A helical protein surface that mixes hydrocarbon with polar groups poses an awkward chemical problem: a binder must cover the greasy side chains without stripping water from amides and charges that it cannot then satisfy. The site studied here, on a DUF465 domain-containing protein from Ferrimonas balearica, was of this kind, with leucine, isoleucine and methionine set among glutamines and charged residues. The binder was a nanobody of 113 residues.

Target sequence: MLGEPHDLPHEFPRLANQIDQRTEIDPLFAELSEQYHQIDDEIRRLELAGSPISDQHLQGMKLNRLRLKDQLYDLLTR

Starting nanobody sequence: QVQLQESGGGLVQAGGSLRLSCAASGNIDELWLMGWYRQAPGKEREFVAAINIFGSPAYADSVKGRFTISRDNAKNTVYLQMNSLKPEDTAVYYCASIIWGYWGQGTQVTVSS

Here is the predicted structure of the unmutated complex.
Amino acid sequence: MLGEPHDLPHEFPRLANQIDQRTEIDPLFAELSEQYHQIDDEIRRLELAGSPISDQHLQGMKLNRLRLKDQLYDLLTR
Amino acid sequence: QVQLQESGGGLVQAGGSLRLSCAASGNIDELWLMGWYRQAPGKEREFVAAINIFGSPAYADSVKGRFTISRDNAKNTVYLQMNSLKPEDTAVYYCASIIWGYWGQGTQVTVSS
């Protein structure tokens, strides 16, 4: 389905317990996780609405989502 | 590539206040999540506060209630208001573009008893 969410448990299903545990004790991880979900929600909203924003702006949002995902993975596995 | 310049550090007595500033320049995509880290001598760098481009803040537990992060997107500037300062807050404070991993050179904050 178009605009399906990319939340962290669906991206890293074998790490779900670590995601929950780290969110409770690590304010930076919690903030990065929240930012990932906020930007993912906004990208999904824009794509479902056929957004009038520029392709460059949308690409910038997707790049931040990708970097957030990579940083969150690094924190979970180190 | 974003450039970050911190200012506002100094020497202050316990219980006092300081306001740090971070002037940022560069690609707006790199300014989404801005924040502050600090590093005391002999310790690892630790997270202090973050603020997203919409002004939504987050804080480490050790500073919650005493520090306030804010940003002025028209000036591309991030602020850290530090109140009720303790000797334990003594550190070099670094402004950061958190998602992109860019850091300033840091500004020294020294809190004397």
């Amino acid at each position: 389905m178009l605009g399906e969410p990319h939340d962290l448990p669906h991206e890293f299903p074998r790490l779900a317990n670590q995601i929950d545990q780290r969110t409770e004790i690590d304010p930076l991880f919690a903030e990065l996780s929240e930012q990932y979900h906020q930007i993912d929600d906004e990208i999904r909203r824009l794509e479902l609405a056929g957004s009038p924003i520029s392709d460059q702006h949308l690409q910038g949002m997707k790049l931040n989502r990708l970097r957030l995902k990579d940083q969150l993975y690094d924190l979970l596995t180190r | 590539q974003v450039q970050l310049q911190e200012s506002g550090g100094g020497l202050v007595q316990a219980g006092g206040s300081l306001r740090l500033s971070c002037a940022a320049s560069g690609n707006i995509d790199e300014l989404w999540l801005m924040g502050w880290y600090r590093q005391a001598p002999g310790k690892e760098r630790e997270f202090v506060a973050a603020i997203n481009i919409f002004g939504s803040p987050a804080y480490a537990d050790s500073v919650k209630g005493r520090f306030t992060i804010s940003r002025d997107n028209a000036k591309n500037t991030v602020y850290l208001q530090m109140n009720s300062l303790k000797p334990e807050d003594t550190a070099v404070y670094y402004c950061a573009s958190i998602i992109w991993g860019y850091w300033g050179q840091g500004t020294q904050v020294t809190v004397s008893s």

Every structure and outcome below was computed, and none rests on a binding measurement. Residues are numbered sequentially along each chain, not by an antibody convention. Each trial made one mutation in the parent, meaning the best design up to that point.

## Trial 1: Trp32Tyr

Trp32, in the binder's CDR1, hydrogen-bonded to target Gln35 and packed against Ile39. Its replacement by tyrosine was predicted to be an improvement, and the variant became the parent. Tyr32 kept the Ile39 contact but not the hydrogen bond. A smaller ring that still carried a polar group may have suited this partly polar patch, although the contacts alone did not explain the gain.

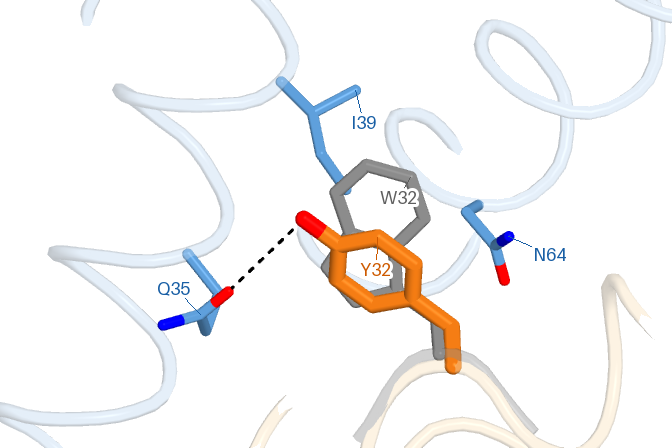
Trp32Tyr beside target Gln35, Ile39 and Asn64, with the old side chain in gray, the new in orange and target residues in blue. Only one of the repeated predictions is pictured each time, with dashes for its possible hydrogen bonds; the text goes by what most predictions agree on, which may be fewer bonds.

## Trial 2: Ile98His

Ile98, in CDR3, hydrogen-bonded through its backbone to target Gln71. In the Ile98His variant, the predicted association was far weaker than in the parent. The binder shifted, His98 lay against target Leu28, and both it and binder Ile99 lost their backbone bonds to Gln71. Binder Asp29 also left target Gly60. The isoleucine side chain may have been needed to hold the loop in position.

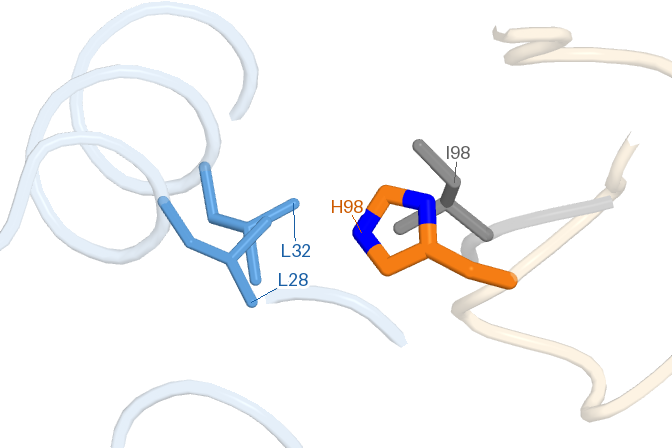
Ile98His with target Leu28 and Leu32.

## Trial 3: Ala58Thr

Ala58, in CDR2, rested against target Glu31. The Ala58Thr mutation impaired modelled binding and was set aside. Thr58 kept that contact and added a hydrogen bond to Gln35, while binder Phe54 reached target Glu42 and Met61. However, framework Phe47 traded target Pro27 and Leu28 for Glu31, and binder Asp29 left Gly60. The new hydrogen bond apparently did not repay the disturbed packing.

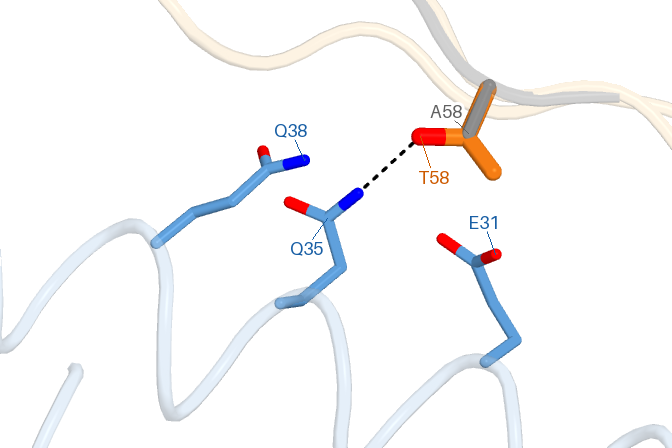
Ala58Thr with target Glu31, Gln35 and Gln38, the old binder laid onto the new pose.

## Trial 4: Ser56Thr

Ser56, also in CDR2, only grazed target Glu31. Threonine here was a predicted setback, and the parent stood. Thr56 made no lasting contact with the target, so the interface offered little explanation. A side chain branched close to the backbone may have suited the loop less well than serine.

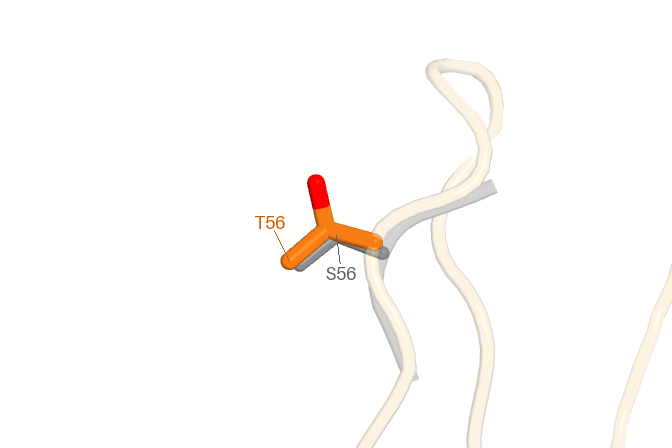
Ser56Thr, with no target residue near enough to be drawn.

## Trial 5: Ser56Ile

The same serine, at the fringe of target Glu31, was next changed to isoleucine. Computed binding was weaker in this variant than in the parent. Ile56 merely brushed Gln38. Much as with Ala58Thr, binder Phe54 gained target Glu42 and Met61, while Phe47 lost Pro27 and Leu28 and Asp29 lost Gly60. Isoleucine branches as threonine does, consistent with a preference for a small, unbranched residue.

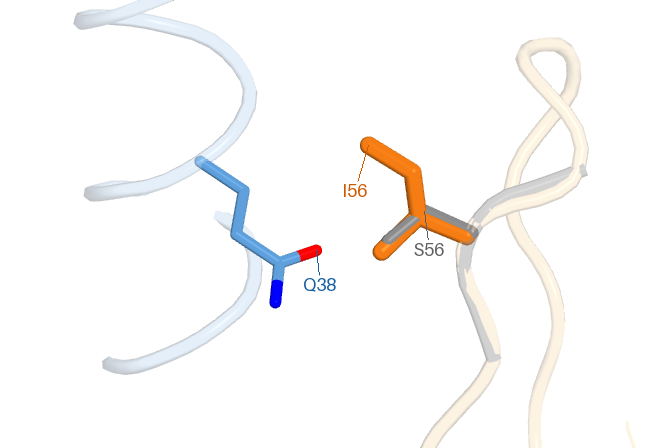
Ser56Ile with target Gln38, the old binder laid onto the new pose.

## Trial 6: Gly101Lys

Gly101, in CDR3, had no persistent contact with the target. The Gly101Lys mutation improved predicted binding and was carried forward with Tyr32. Lys101 packed against target Gln71, the residue already held by the loop's backbone. Its long methylene chain probably supplied surface that glycine lacked. No salt bridge appeared, so the gain could not be assigned to its charge.

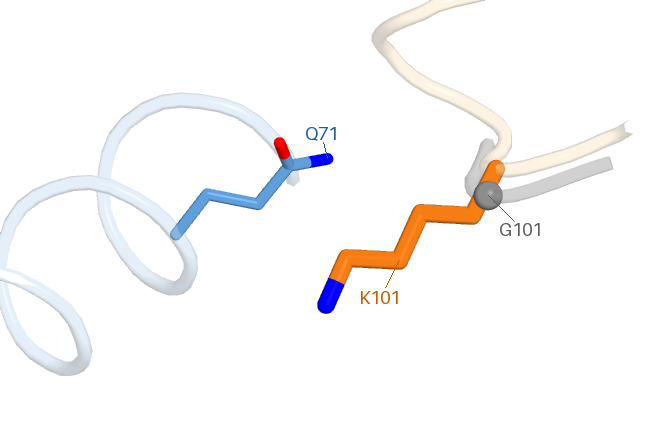
Gly101Lys with target Gln71.

## Trial 7: Leu33Tyr

Leu33, in CDR1, lay against target Gln35. Tyrosine in its place was predicted to be a large setback. Tyr33 packed on Glu31 and Gln35 and hydrogen-bonded to Glu31, and binder Tyr32 reached target Asn64. Yet framework Tyr37 lost target Leu28, and Phe47 lost both Pro27 and Leu28. The larger ring probably propped the framework away from this hydrophobic patch.

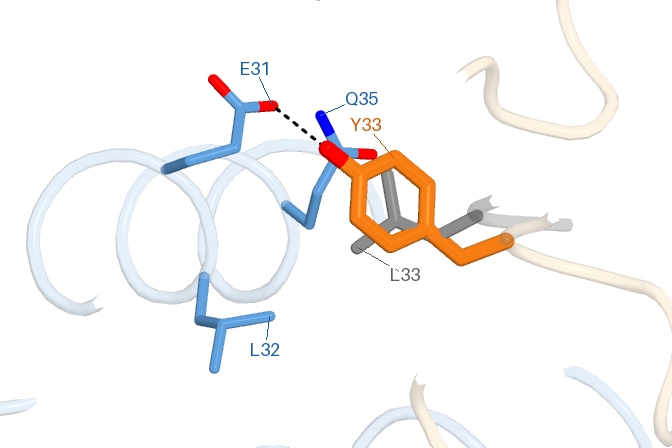
Leu33Tyr with target Glu31, Leu32 and Gln35.

## Trial 8: Asp29Phe

Asp29, in CDR1, packed on target Gly60 and made a backbone hydrogen bond to Asn64. In the Asp29Phe variant, the modelled association was stronger, and this design became the parent. Phe29 preserved both interactions and extended its packing to His57 and Met61. Glycine leaves an open patch on a helix, and a flat, nonpolar ring plausibly covered it and its neighbors better than a short carboxylate could.

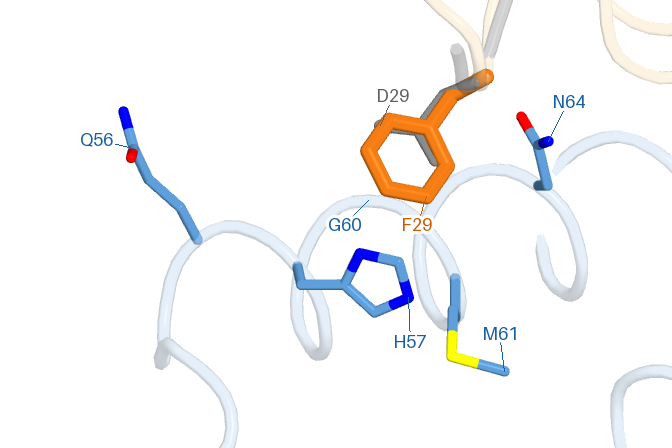
Asp29Phe with target Gln56, His57, Gly60, Met61 and Asn64.

## Trial 9: Phe29Pro

Phe29, spanning target His57, Gly60 and Met61 and bonded to Asn64, was then changed to proline. This mutation severely impaired predicted binding. Pro29 made no stable contact, and the binder moved. Its Glu30 formed hydrogen bonds to target His57 and Asn64, but Leu33 lost Glu31 and Phe47 lost Pro27. Proline lacks both the aromatic surface and a backbone NH, and it constrains the loop; any of these could have contributed.

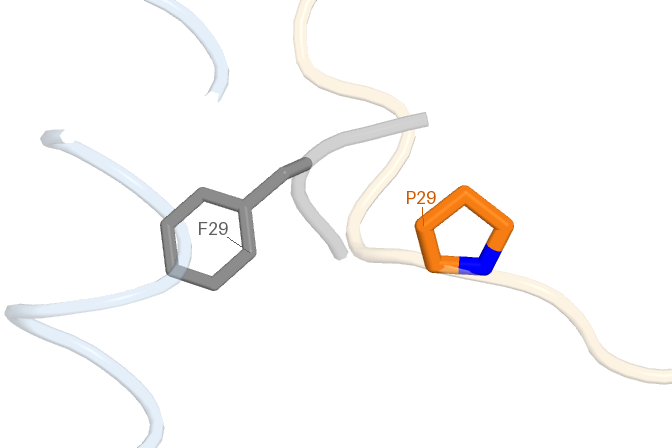
Phe29Pro, the old binder laid onto the new pose, with no target residue near enough to be drawn.

## Trial 10: Tyr32Phe

Tyr32 packed against target Ile39, and mutation to phenylalanine removed only its hydroxyl. The change was computed to be a major setback. Phe32 still touched Ile39, so the contacts did not account for the loss. Since tryptophan also bears a polar group, one reading was that this position needed some polarity, perhaps to interact with water or to support the loop.

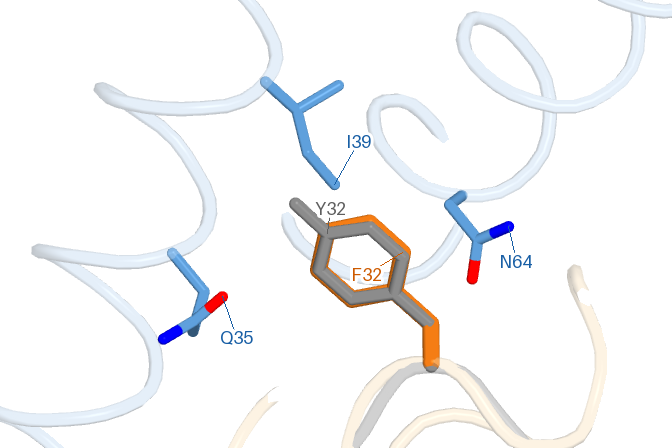
Tyr32Phe with target Gln35, Ile39 and Asn64.

## Trial 11: Ile99Val

Ile99, in CDR3, packed on target Asn64, Arg67 and Leu68, with a backbone hydrogen bond to Gln71. With valine here, predicted binding was much weaker than in the parent. Val99 retained these partners and added a backbone bond to Arg67. Elsewhere, binder Tyr32 gained target Asn64, but Phe29 lost Met61 and Leu33 lost Glu31. A side chain shorter by one carbon may have let the binder settle differently, at the expense of CDR1.

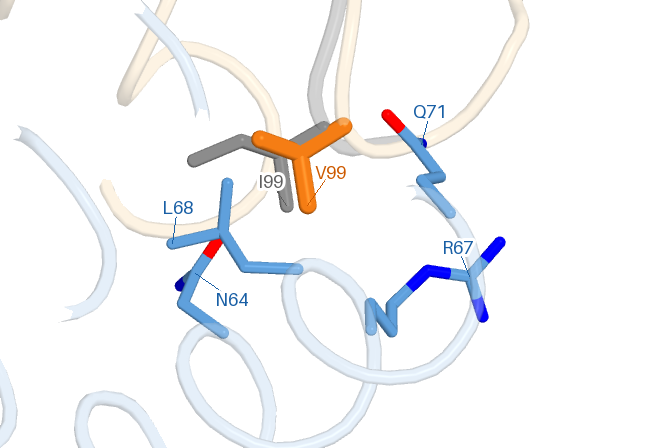
Ile99Val with target Asn64, Arg67, Leu68 and Gln71.

## Trial 12: Ile98Thr

Ile98, whose backbone bonded to target Gln71, was changed to threonine. The mutation greatly impaired computed binding. No reliable bound arrangement emerged, so new contacts could not be assigned. Threonine keeps the branching of isoleucine but is smaller and polar, which suggested that branching alone was insufficient.

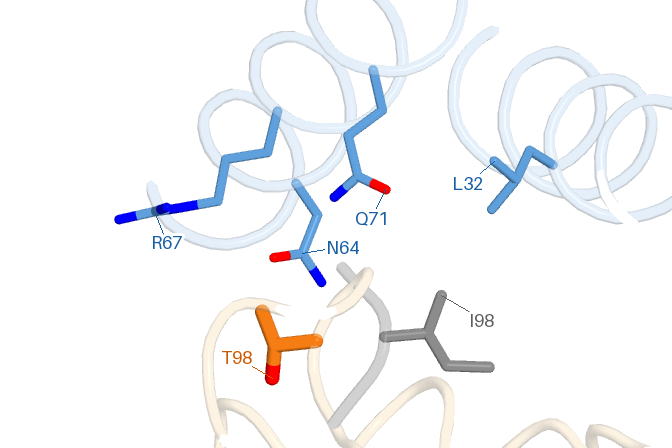
Ile98Thr with target Leu32, Asn64, Arg67 and Gln71, the variant laid onto the parent's pose.

## Trial 13: Leu33Glu

In this parent, Leu33 packed on target Glu31 and Gln35. Glutamate at this position was predicted to be a severe setback. The variant could not be placed on the target with confidence. A partly buried carboxylate beside Glu31 would probably be unfavorable, and together with the tyrosine result this pointed to a nonpolar residue of moderate size.

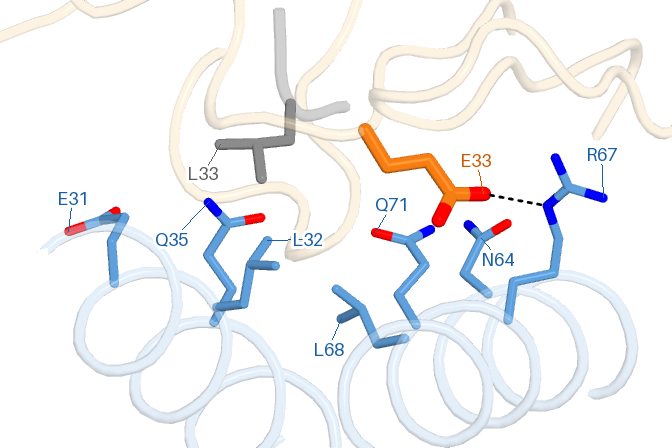
Leu33Glu with target Glu31, Leu32, Gln35, Asn64, Arg67, Leu68 and Gln71.

## Trial 14: Ile98Phe

Phenylalanine next replaced Ile98, the backbone partner of target Gln71. In this variant the expected association was far weaker than in the parent, and the binding geometry was left uncertain. Hydrophobicity alone thus seemed insufficient as well. Taken with histidine and threonine, the result suggested that the loop depended on the particular aliphatic shape of isoleucine.

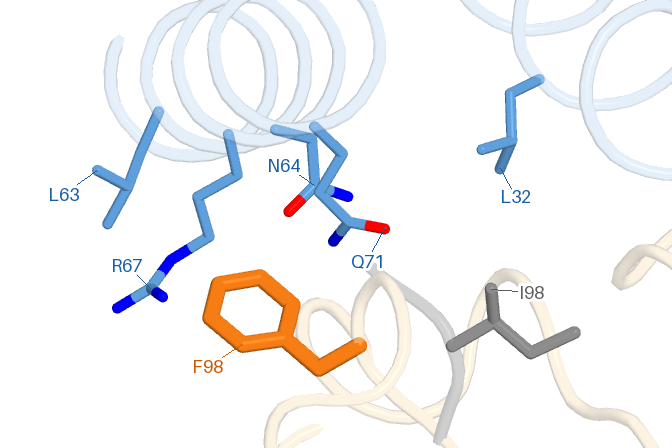
Ile98Phe with target Leu32, Leu63, Asn64, Arg67 and Gln71, the variant laid onto the parent's pose.

## Trial 15: Phe29Val

Valine was substituted for Phe29, which covered target His57, Gly60 and Met61. The mutation sharply reduced modelled binding. Val29 kept Gly60 and the backbone bond to Asn64 but reached neither His57 nor Met61, and binder Leu33 lost target Glu31. Like aspartate, valine was short, so the advantage of phenylalanine probably lay in its reach and breadth more than in the removal of a charge.

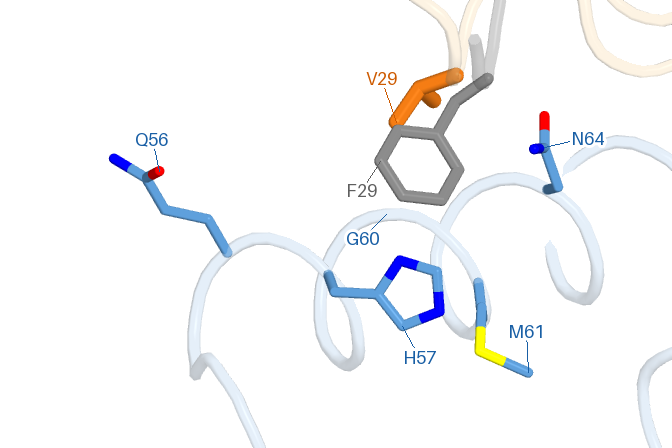
Phe29Val with target Gln56, His57, Gly60, Met61 and Asn64.

## Trial 16: Ile28Phe

Ile28, in CDR1, made only glancing contact with target His57. Ile28Phe was a large predicted setback, and the parent was retained. No trustworthy model of the complex resulted, leaving the cause unresolved. The isoleucine may have helped to shape the loop that presented Phe29.

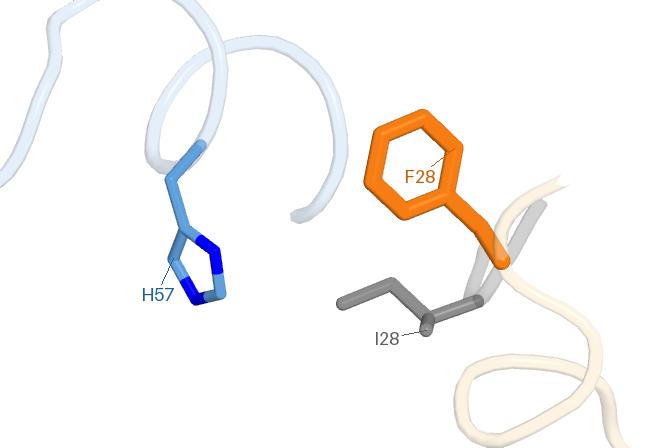
Ile28Phe with target His57, the variant laid onto the parent's pose.

## The resulting design and its site

The best design was that of trial 8, which combined Asp29Phe, Trp32Tyr and Gly101Lys. It was predicted to bind far better than the starting nanobody, and its interface was modelled with confidence.

Final nanobody sequence: QVQLQESGGGLVQAGGSLRLSCAASGNIFELYLMGWYRQAPGKEREFVAAINIFGSPAYADSVKGRFTISRDNAKNTVYLQMNSLKPEDTAVYYCASIIWKYWGQGTQVTVSS

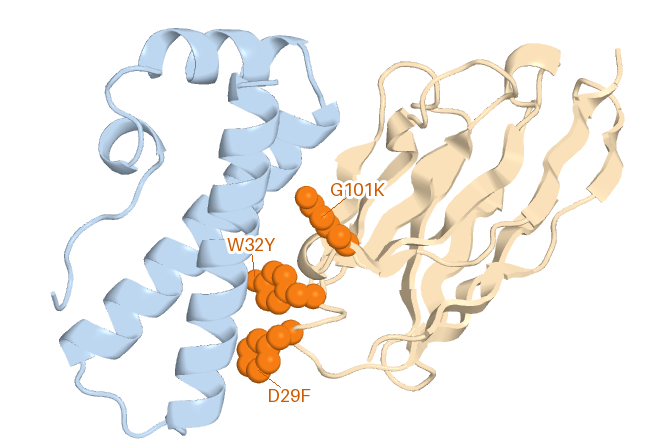
The whole final complex, with the target in pale blue, the binder in pale orange and the side chains that differ from the start as orange spheres.

In CDR1, the predictions favored a broad aromatic ring at position 29 to cover target His57, Gly60 and Met61, with its backbone bonded to Asn64. They favored tyrosine at 32 against Ile39, and leucine at 33 against Glu31 and Gln35. In CDR3, they favored isoleucine at both 98 and 99, with the backbone holding target Gln71 and Ile99 packing on Asn64, Arg67 and Leu68, and lysine over glycine at 101. In CDR2, the small Ser56 and Ala58 were preferred.

Other contacts came from binder residues that were never varied: Trp100 on target Leu63, Asn64 and Arg67, Asn52 on Gln35, and the framework rings of Tyr37 and Phe47 on the hydrophobic patch around Leu28.

The predictions disfavored short side chains or proline at 29, loss of the hydroxyl at 32, bulk or negative charge at 33, branching at 56 and 58, and every replacement tried for the isoleucines at 28, 98 and 99. Added hydrogen bonds did not compensate where existing packing was lost. Overall, the models favored extending side-chain coverage of the helices while leaving the established contacts in place.